# Shaping a minibinder for a Galactobacter cysteine methyltransferase

The target is a cysteine methyltransferase from Galactobacter.

Target sequence: MPAFPDPESIDEAVYRVLEAVPAGRVTSYGAVAELLGLSTPRRPAAAMRRAPDGLPWWRLIRADGTLPPTLLARAREHREREGTPHGTLGAQPSARWEPTPEEVDAILARLDELREPSA

Starting binder: PRRRRRRRYRGAGAISPEIRRQIIYDFLEEYFRALLRRLARASDDEFDELYNYFLEELLEFENDGFFNDEAARRILRRQLRLLRRLRRRRRAA

Co-folded model of the target and the binder:
């Protein structure tokens, strides 16, 4: 499996995975890293520093289902609007996004162009 | 025409740079804490491999240009201190 050629391609891949998460579902930094073949959840977290406006950041959570305390209130509005199963500390386990093999294949196919050099 | 337009999400808006940084550091601190817990529980056979993995993670954190402020340096120093203490305890046992 070829690596991504540069940090910007990794960032874009993270954003595309997050955009693929359905409304009302959540995923973790670790799950994103695993899907992309990255060795650490640190990489998807780092991508958030340049996250574009409108990215559904509230769908990206810690491995235990929580969000950082500074974001809980802001995320709640999004979760209520989207029907995300949640409690006071974050998303419930039933909100976990579990894509089908077909969905995974489609996502990975859209990422293949990011793994190729520009020239 | 230019094609560098960022996505806009109706109603939600952007996250300020300061909040974005706080989000990232909160997640990284939790990640490093989880690695320390795994290392503390590691068998003798697994300890050195996991220790080297964690050390490599800290070196990558240090070398990332985004993480060059005082908050990042404090996180790094704390994690290195805890990592060295854990190795000393393992060797003493």
């Amino acid at each position: 499996m070829p690596a991504f050629p540069d940090p910007e391609s990794i960032d874009e891949a993270v954003y595309r995975v997050l955009e693929a998460v359905p409304a009302g579902r959540v995923t973790s930094y670790g799950a994103v890293a695993e899907l992309l073949g990255l060795s650490t959840p640190r990489r998807p977290a780092a991508a958030m520093r340049r996250a574009p406006d409108g990215l559904p950041w509230w769908r990206l959570i810690r491995a235990d289902g929580t969000l950082p305390p500074t974001l809980l209130a802001r995320a709640r509005e999004h979760r209520e609007r989207e029907g995300t199963p949640h409690g006071t500390l974050g998303a419930q386990p039933s909100a976990r996004w579990e894509p089908t093999p077909e969905e995974v294949d489609a996502i990975l196919a859209r990422l293949d162009e990011l793994r190729e050099p520009s020239a | 025409p230019r094609r560098r337009r960022r996505r806009r999400y109706r109603g939600a808006g952007a996250i300020s740079p300061e909040i974005r940084r706080q989000i990232i550091y909160d997640f990284l601190e939790e990640y490093f804490r989880a690695l320390l817990r795994r290392l503390a529980r590691a068998s003798d056979d697994e300890f050195d491999e996991l220790y080297n993995y964690f050390l490599e993670e800290l070196l990558e954190f240090e070398n990332d240009g985004f993480f060059n402020d005082e908050a990042a340096r404090r996180i790094l120093r704390r994690q290195l201190r805890l990592l060295r203490r854990l190795r000393r305890r393992r060797r003493a046992a």

All structures and binding effects here come from computation, and none has been measured.

## The leading loop and first helix

What do the binder edits I15→N, F27→Y and F66→I do? Predicted affinity decreases. Originally, loop residue I15 rests on target W57, F27 in the first helix on target Y29, and F66 in a later loop on target R49. The variant cannot be placed reliably, so its contacts offer no explanation. The start remains the working design.

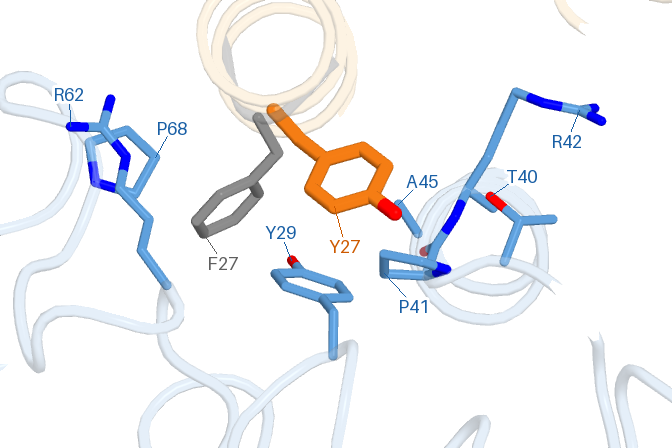
F27→Y, overlaid on the earlier pose near target Y29, A45 and R62, with the old side chain gray, the new one orange and target residues blue. Throughout, dashed lines are the polar contacts of just the one model drawn; the text follows the consensus of the predictions, so the two can differ.

How about larger aromatic groups, with I15→F and I24→F? Predicted affinity hardly changes, and neither edit is kept. F15 reaches beyond target W57 to M48, A51 and L55, while F24 retains target R49 but loses M48. Gains and losses may cancel.

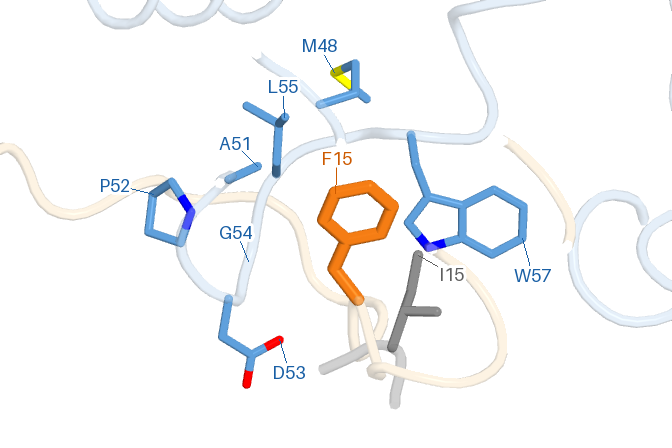
I15→F beside target M48, A51, L55 and W57.

What follows from P17→D, R20→Q and E30→D in the first helix? This step is expected to enhance affinity, and all three edits carry forward. Q20 only grazes target R49 and A51, where R20 made firmer contact, but it removes a positive charge beside an arginine. D30 still meets target R62, and position 17 has no steady partner before or after. The binder shifts, and its D26 gains a salt bridge to target R62. Better charge matching is a plausible cause.

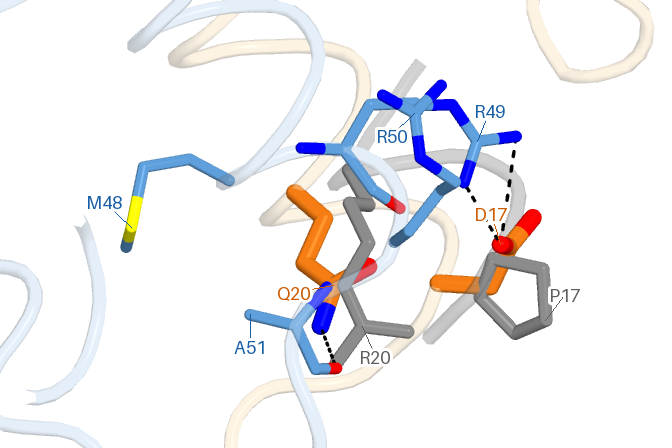
R20→Q and P17→D, shown with target M48, R49, R50 and A51.

Do R4→Q and Q22→L make a difference? Predicted affinity rises, and both join the working design. Loop position 4 stays off the interface. L22 trades a hydrogen bond to target T70 for nonpolar contact spanning T70 and L71, which may suit that patch better. Elsewhere, binder R8 and D64 gain salt bridges to target E12 and R42, respectively.

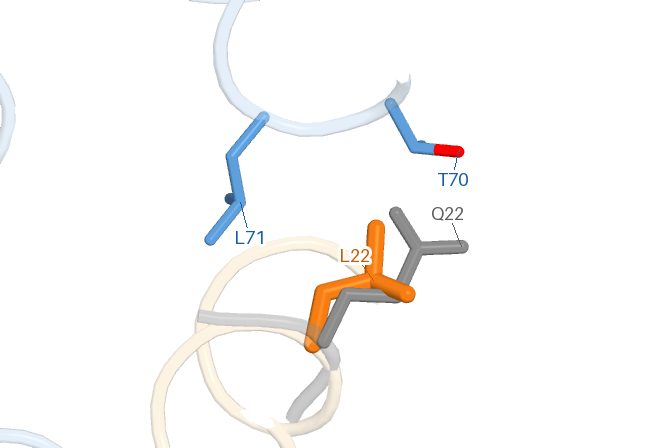
Q22→L next to target T70 and L71.

What happens with R5→Q and D26→E? The pair is predicted to be harmful and is dropped. Q5 loses the arginine's salt bridge to target E12. The longer E26 still pairs with target R62, but the binder moves, and its L22 leaves target L71. Either edit could be responsible.

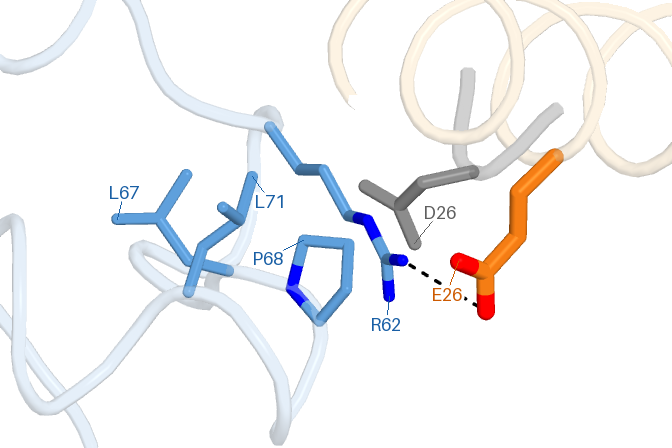
D26→E near target R62, L67, P68 and L71.

## The loops and the target's arginines

How does the binder respond to I15→M, E60→D and D69→T? Predicted affinity falls sharply, so the working design stands. There, I15 touches target A51 and W57, E60 in the second helix pairs with target R42, and loop residue D69 pairs with target R49. Shortening one acid and removing another could weaken those salt bridges, but the variant has no dependable pose to confirm it.

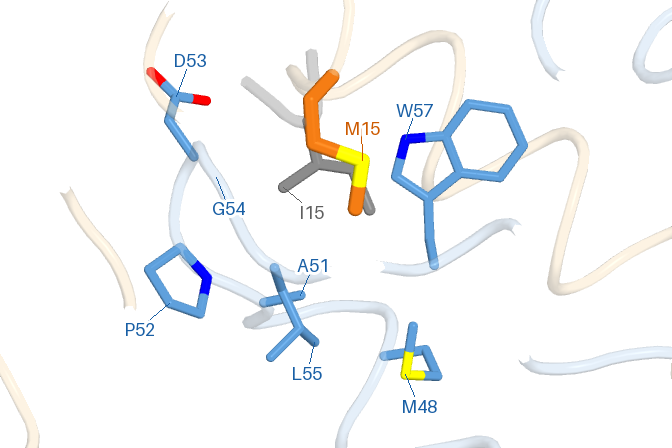
I15→M, shown with target A51, L55 and W57.

And I15→F alongside R21→K? This combination is expected to reduce affinity and is set aside. F15 touches target A51 and W57, just as isoleucine does. K21 presses a positive charge against target R49, which R21 only brushed, so repulsion may contribute.

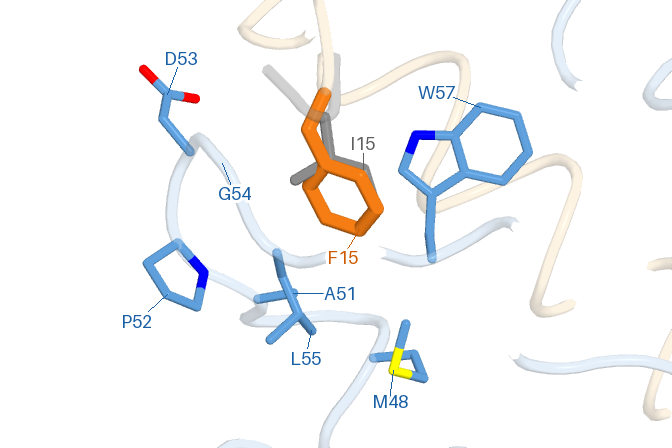
I15→F near target A51 and W57.

What comes of D30→Q and Y31→M in the first helix? Predicted affinity decreases greatly, and both are discarded. D30 lies against target R62 and Y31 against target P41. Losing an acid beside arginine and a flat ring beside proline could be costly, though the new arrangement is too uncertain to read.

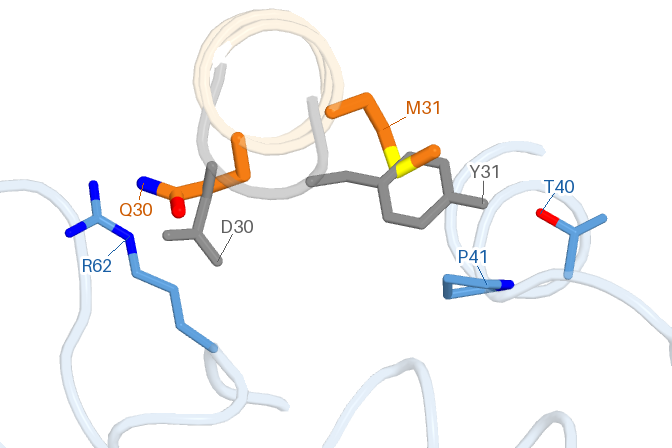
D30→Q and Y31→M with target T40, P41 and R62.

Where do the loop edits R5→Y, Y9→A and D69→S lead? Predicted affinity falls, leaving the working design unchanged. Y5 and S69 give up salt bridges to target E12 and R49, and the small A9 loses tyrosine's contact with target G54 and L55. New backbone hydrogen bonds nearby apparently do not compensate.

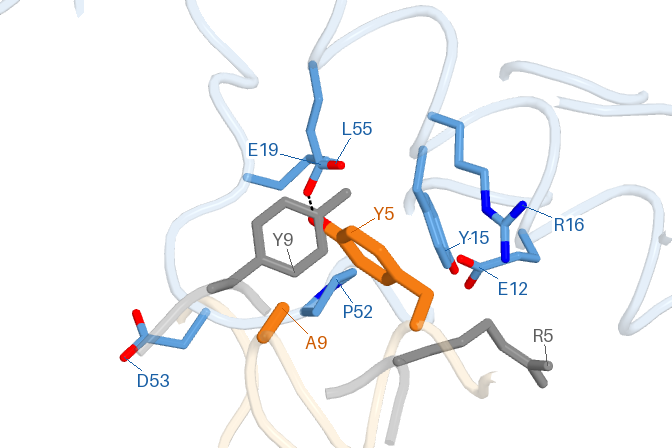
R5→Y and Y9→A with target E12, Y15, E19 and L55.

What is the effect of E18→N and Y25→F in the first helix? They are predicted to be very harmful and are not kept. N18 loses the glutamate's salt bridge to target R74, while F25 loses only a glancing contact with target R49. The missing charge seems the likelier cause, although binder F66 and F67 also lose contacts.

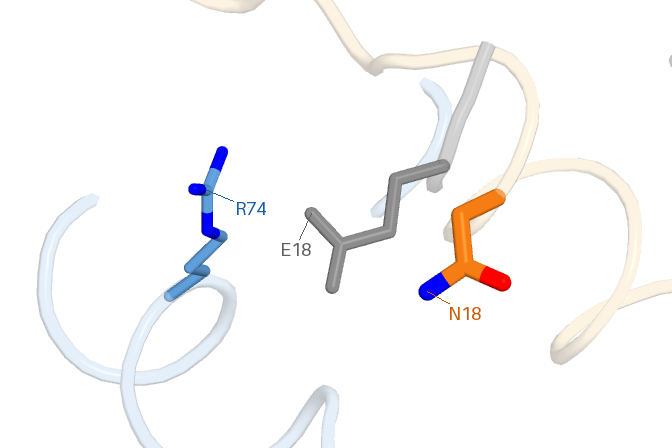
E18→N and target R74.

## Around target W57 and R62

How do G13→A and I19→L fare? Predicted affinity increases, and this becomes the working design. L19 in the first helix keeps target W57 but lets go of R74. In the loop, the backbone hydrogen bond from position 13 moves from target G54 to D53. Binder I15 leaves target W57 and gains a backbone bond to A51, while binder Y9 bonds to target E19. A better seated loop may explain the gain.

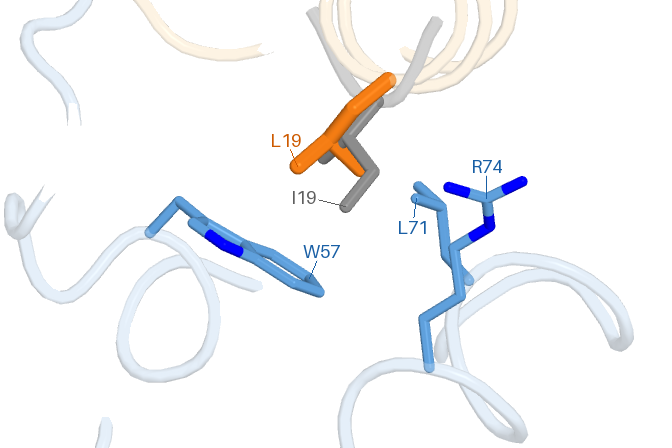
I19→L among target W57, L71 and R74.

What about R10→G with I15→M? The step is expected to reduce affinity substantially and is rejected. Position 10 has no steady contact either way, though glycine could loosen the loop. M15 reaches target W57 but loses the backbone bond to A51, and binder Y9 leaves target Y15. These changes do not clearly account for so large a drop.

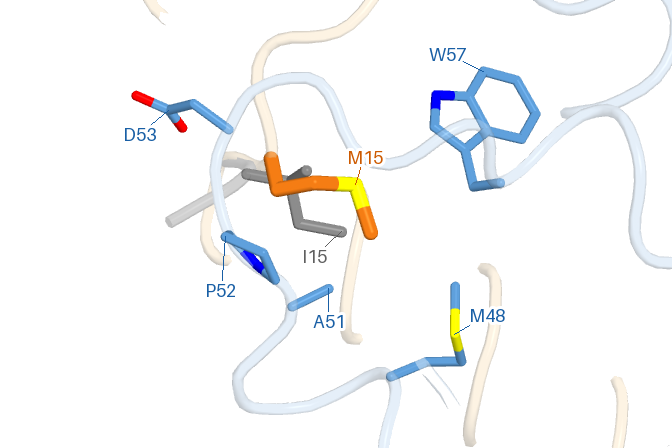
I15→M beside target M48, A51 and W57.

What do R8→E, D30→R and Y53→F bring? Predicted affinity falls steeply, and none carries forward. R8 had a salt bridge to target E19, and D30 had one to target R62. Reversing the charges breaks both and leaves R30 against another arginine. That probably matters more than F53, in the second helix, losing a faint touch on target S39.

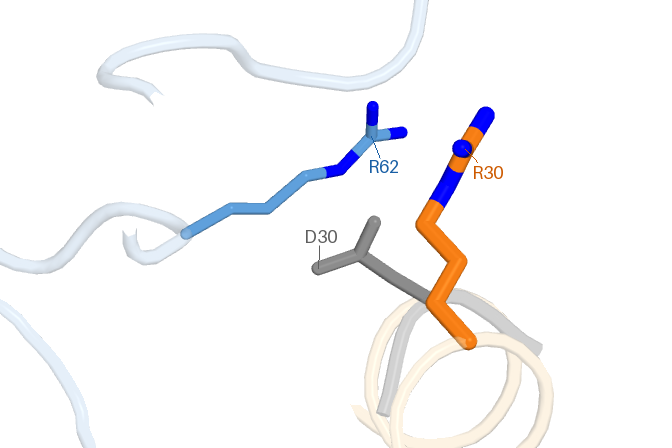
D30→R next to target R62.

How does R5→Y play out with I15→M? Predicted affinity decreases sharply, so the working design stays. Y5 gains contact with target E12, and M15 adds target W57 while keeping the backbone bond to A51. Elsewhere, though, binder D30 loses its salt bridge to target R62 and binder I24 leaves target M48. Local gains may come at the expense of the wider fit.

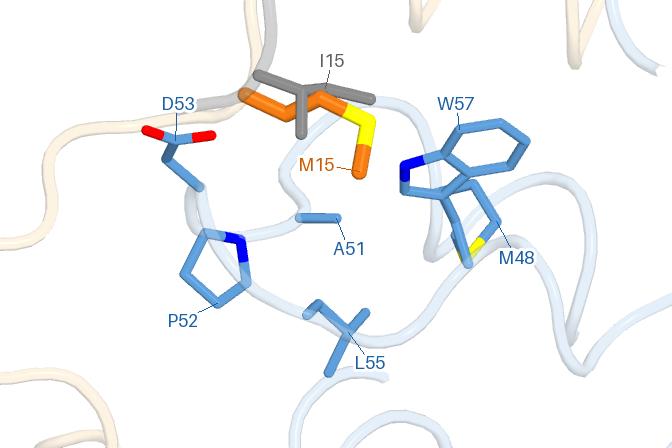
I15→M with target A51, D53, L55 and W57.

And if R5→Y comes with R21→N? The pair is predicted to be harmless, but offers no clear gain and is not adopted. Y5 finds target E113 and L114, where R5 had no steady partner, and position 21 stays free. Salt bridges are both gained and lost elsewhere. Tolerance of Y5 here casts suspicion on M15 in the previous step.

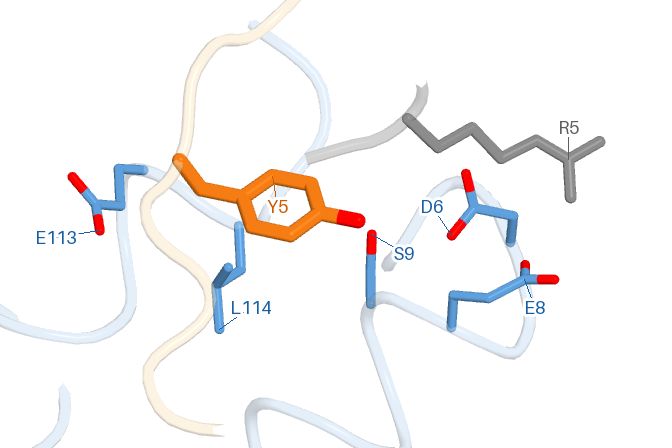
R5→Y near target E113 and L114, with the old binder overlaid on the new pose.

What happens when L19→F accompanies I24→A? The edits are predicted to be helpful, and both are kept. F19 spans target W57, L71 and R74, where leucine reached only W57. The smaller A24 still touches target M48 and R49. The binder shifts, suggesting that a broad ring at one site and less bulk at the other let the helix settle more favorably.

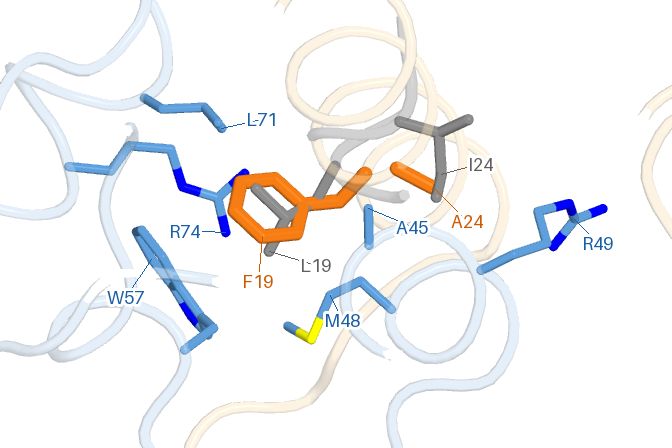
L19→F and I24→A with target M48, R49, W57, L71 and R74.

## The whole interface

That working design is the best overall, with a confidently modelled interface and predicted affinity far above the start. It carries R4→Q, G13→A, P17→D, I19→F (by way of leucine), R20→Q, Q22→L, I24→A and E30→D.

Final binder: PRRQRRRRYRGAAAISDEFQRLIAYDFLEDYFRALLRRLARASDDEFDELYNYFLEELLEFENDGFFNDEAARRILRRQLRLLRRLRRRRRAA

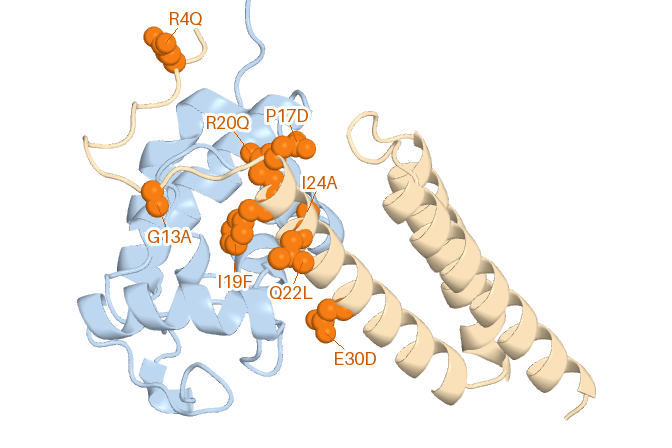
The final complex, with the target pale blue, the binder pale orange and side chains that differ from the start as orange spheres.

The predictions favor a first helix with a nonpolar face. Binder F19 and I23 cover target W57 and L71, a small A24 sits against target M48 and R49, and aromatic F27 and Y31 gather around target Y29. Beyond the second helix, binder F66 and F67 lie against target R49.

Around that core, they favor acids facing the target's arginines: binder D17 at target R49, D26 and D30 at target R62, E57 and E60 at target R42, and D64 at target R50. Neutral, polar Q20 hydrogen bonds to target R49 and A51. In the leading loop, positive R8 pairs with target E19, while A13 and I15 supply backbone hydrogen bonds.

The predictions argue against reversing the charges at binder positions 8 and 30, removing the acids at 18 and 69, or replacing D30 and Y31 together. Isoleucine looks safest at 15, since no variant replacing it improves and every one with methionine does far worse. Because every step combines edits, these preferences for individual positions remain inferences.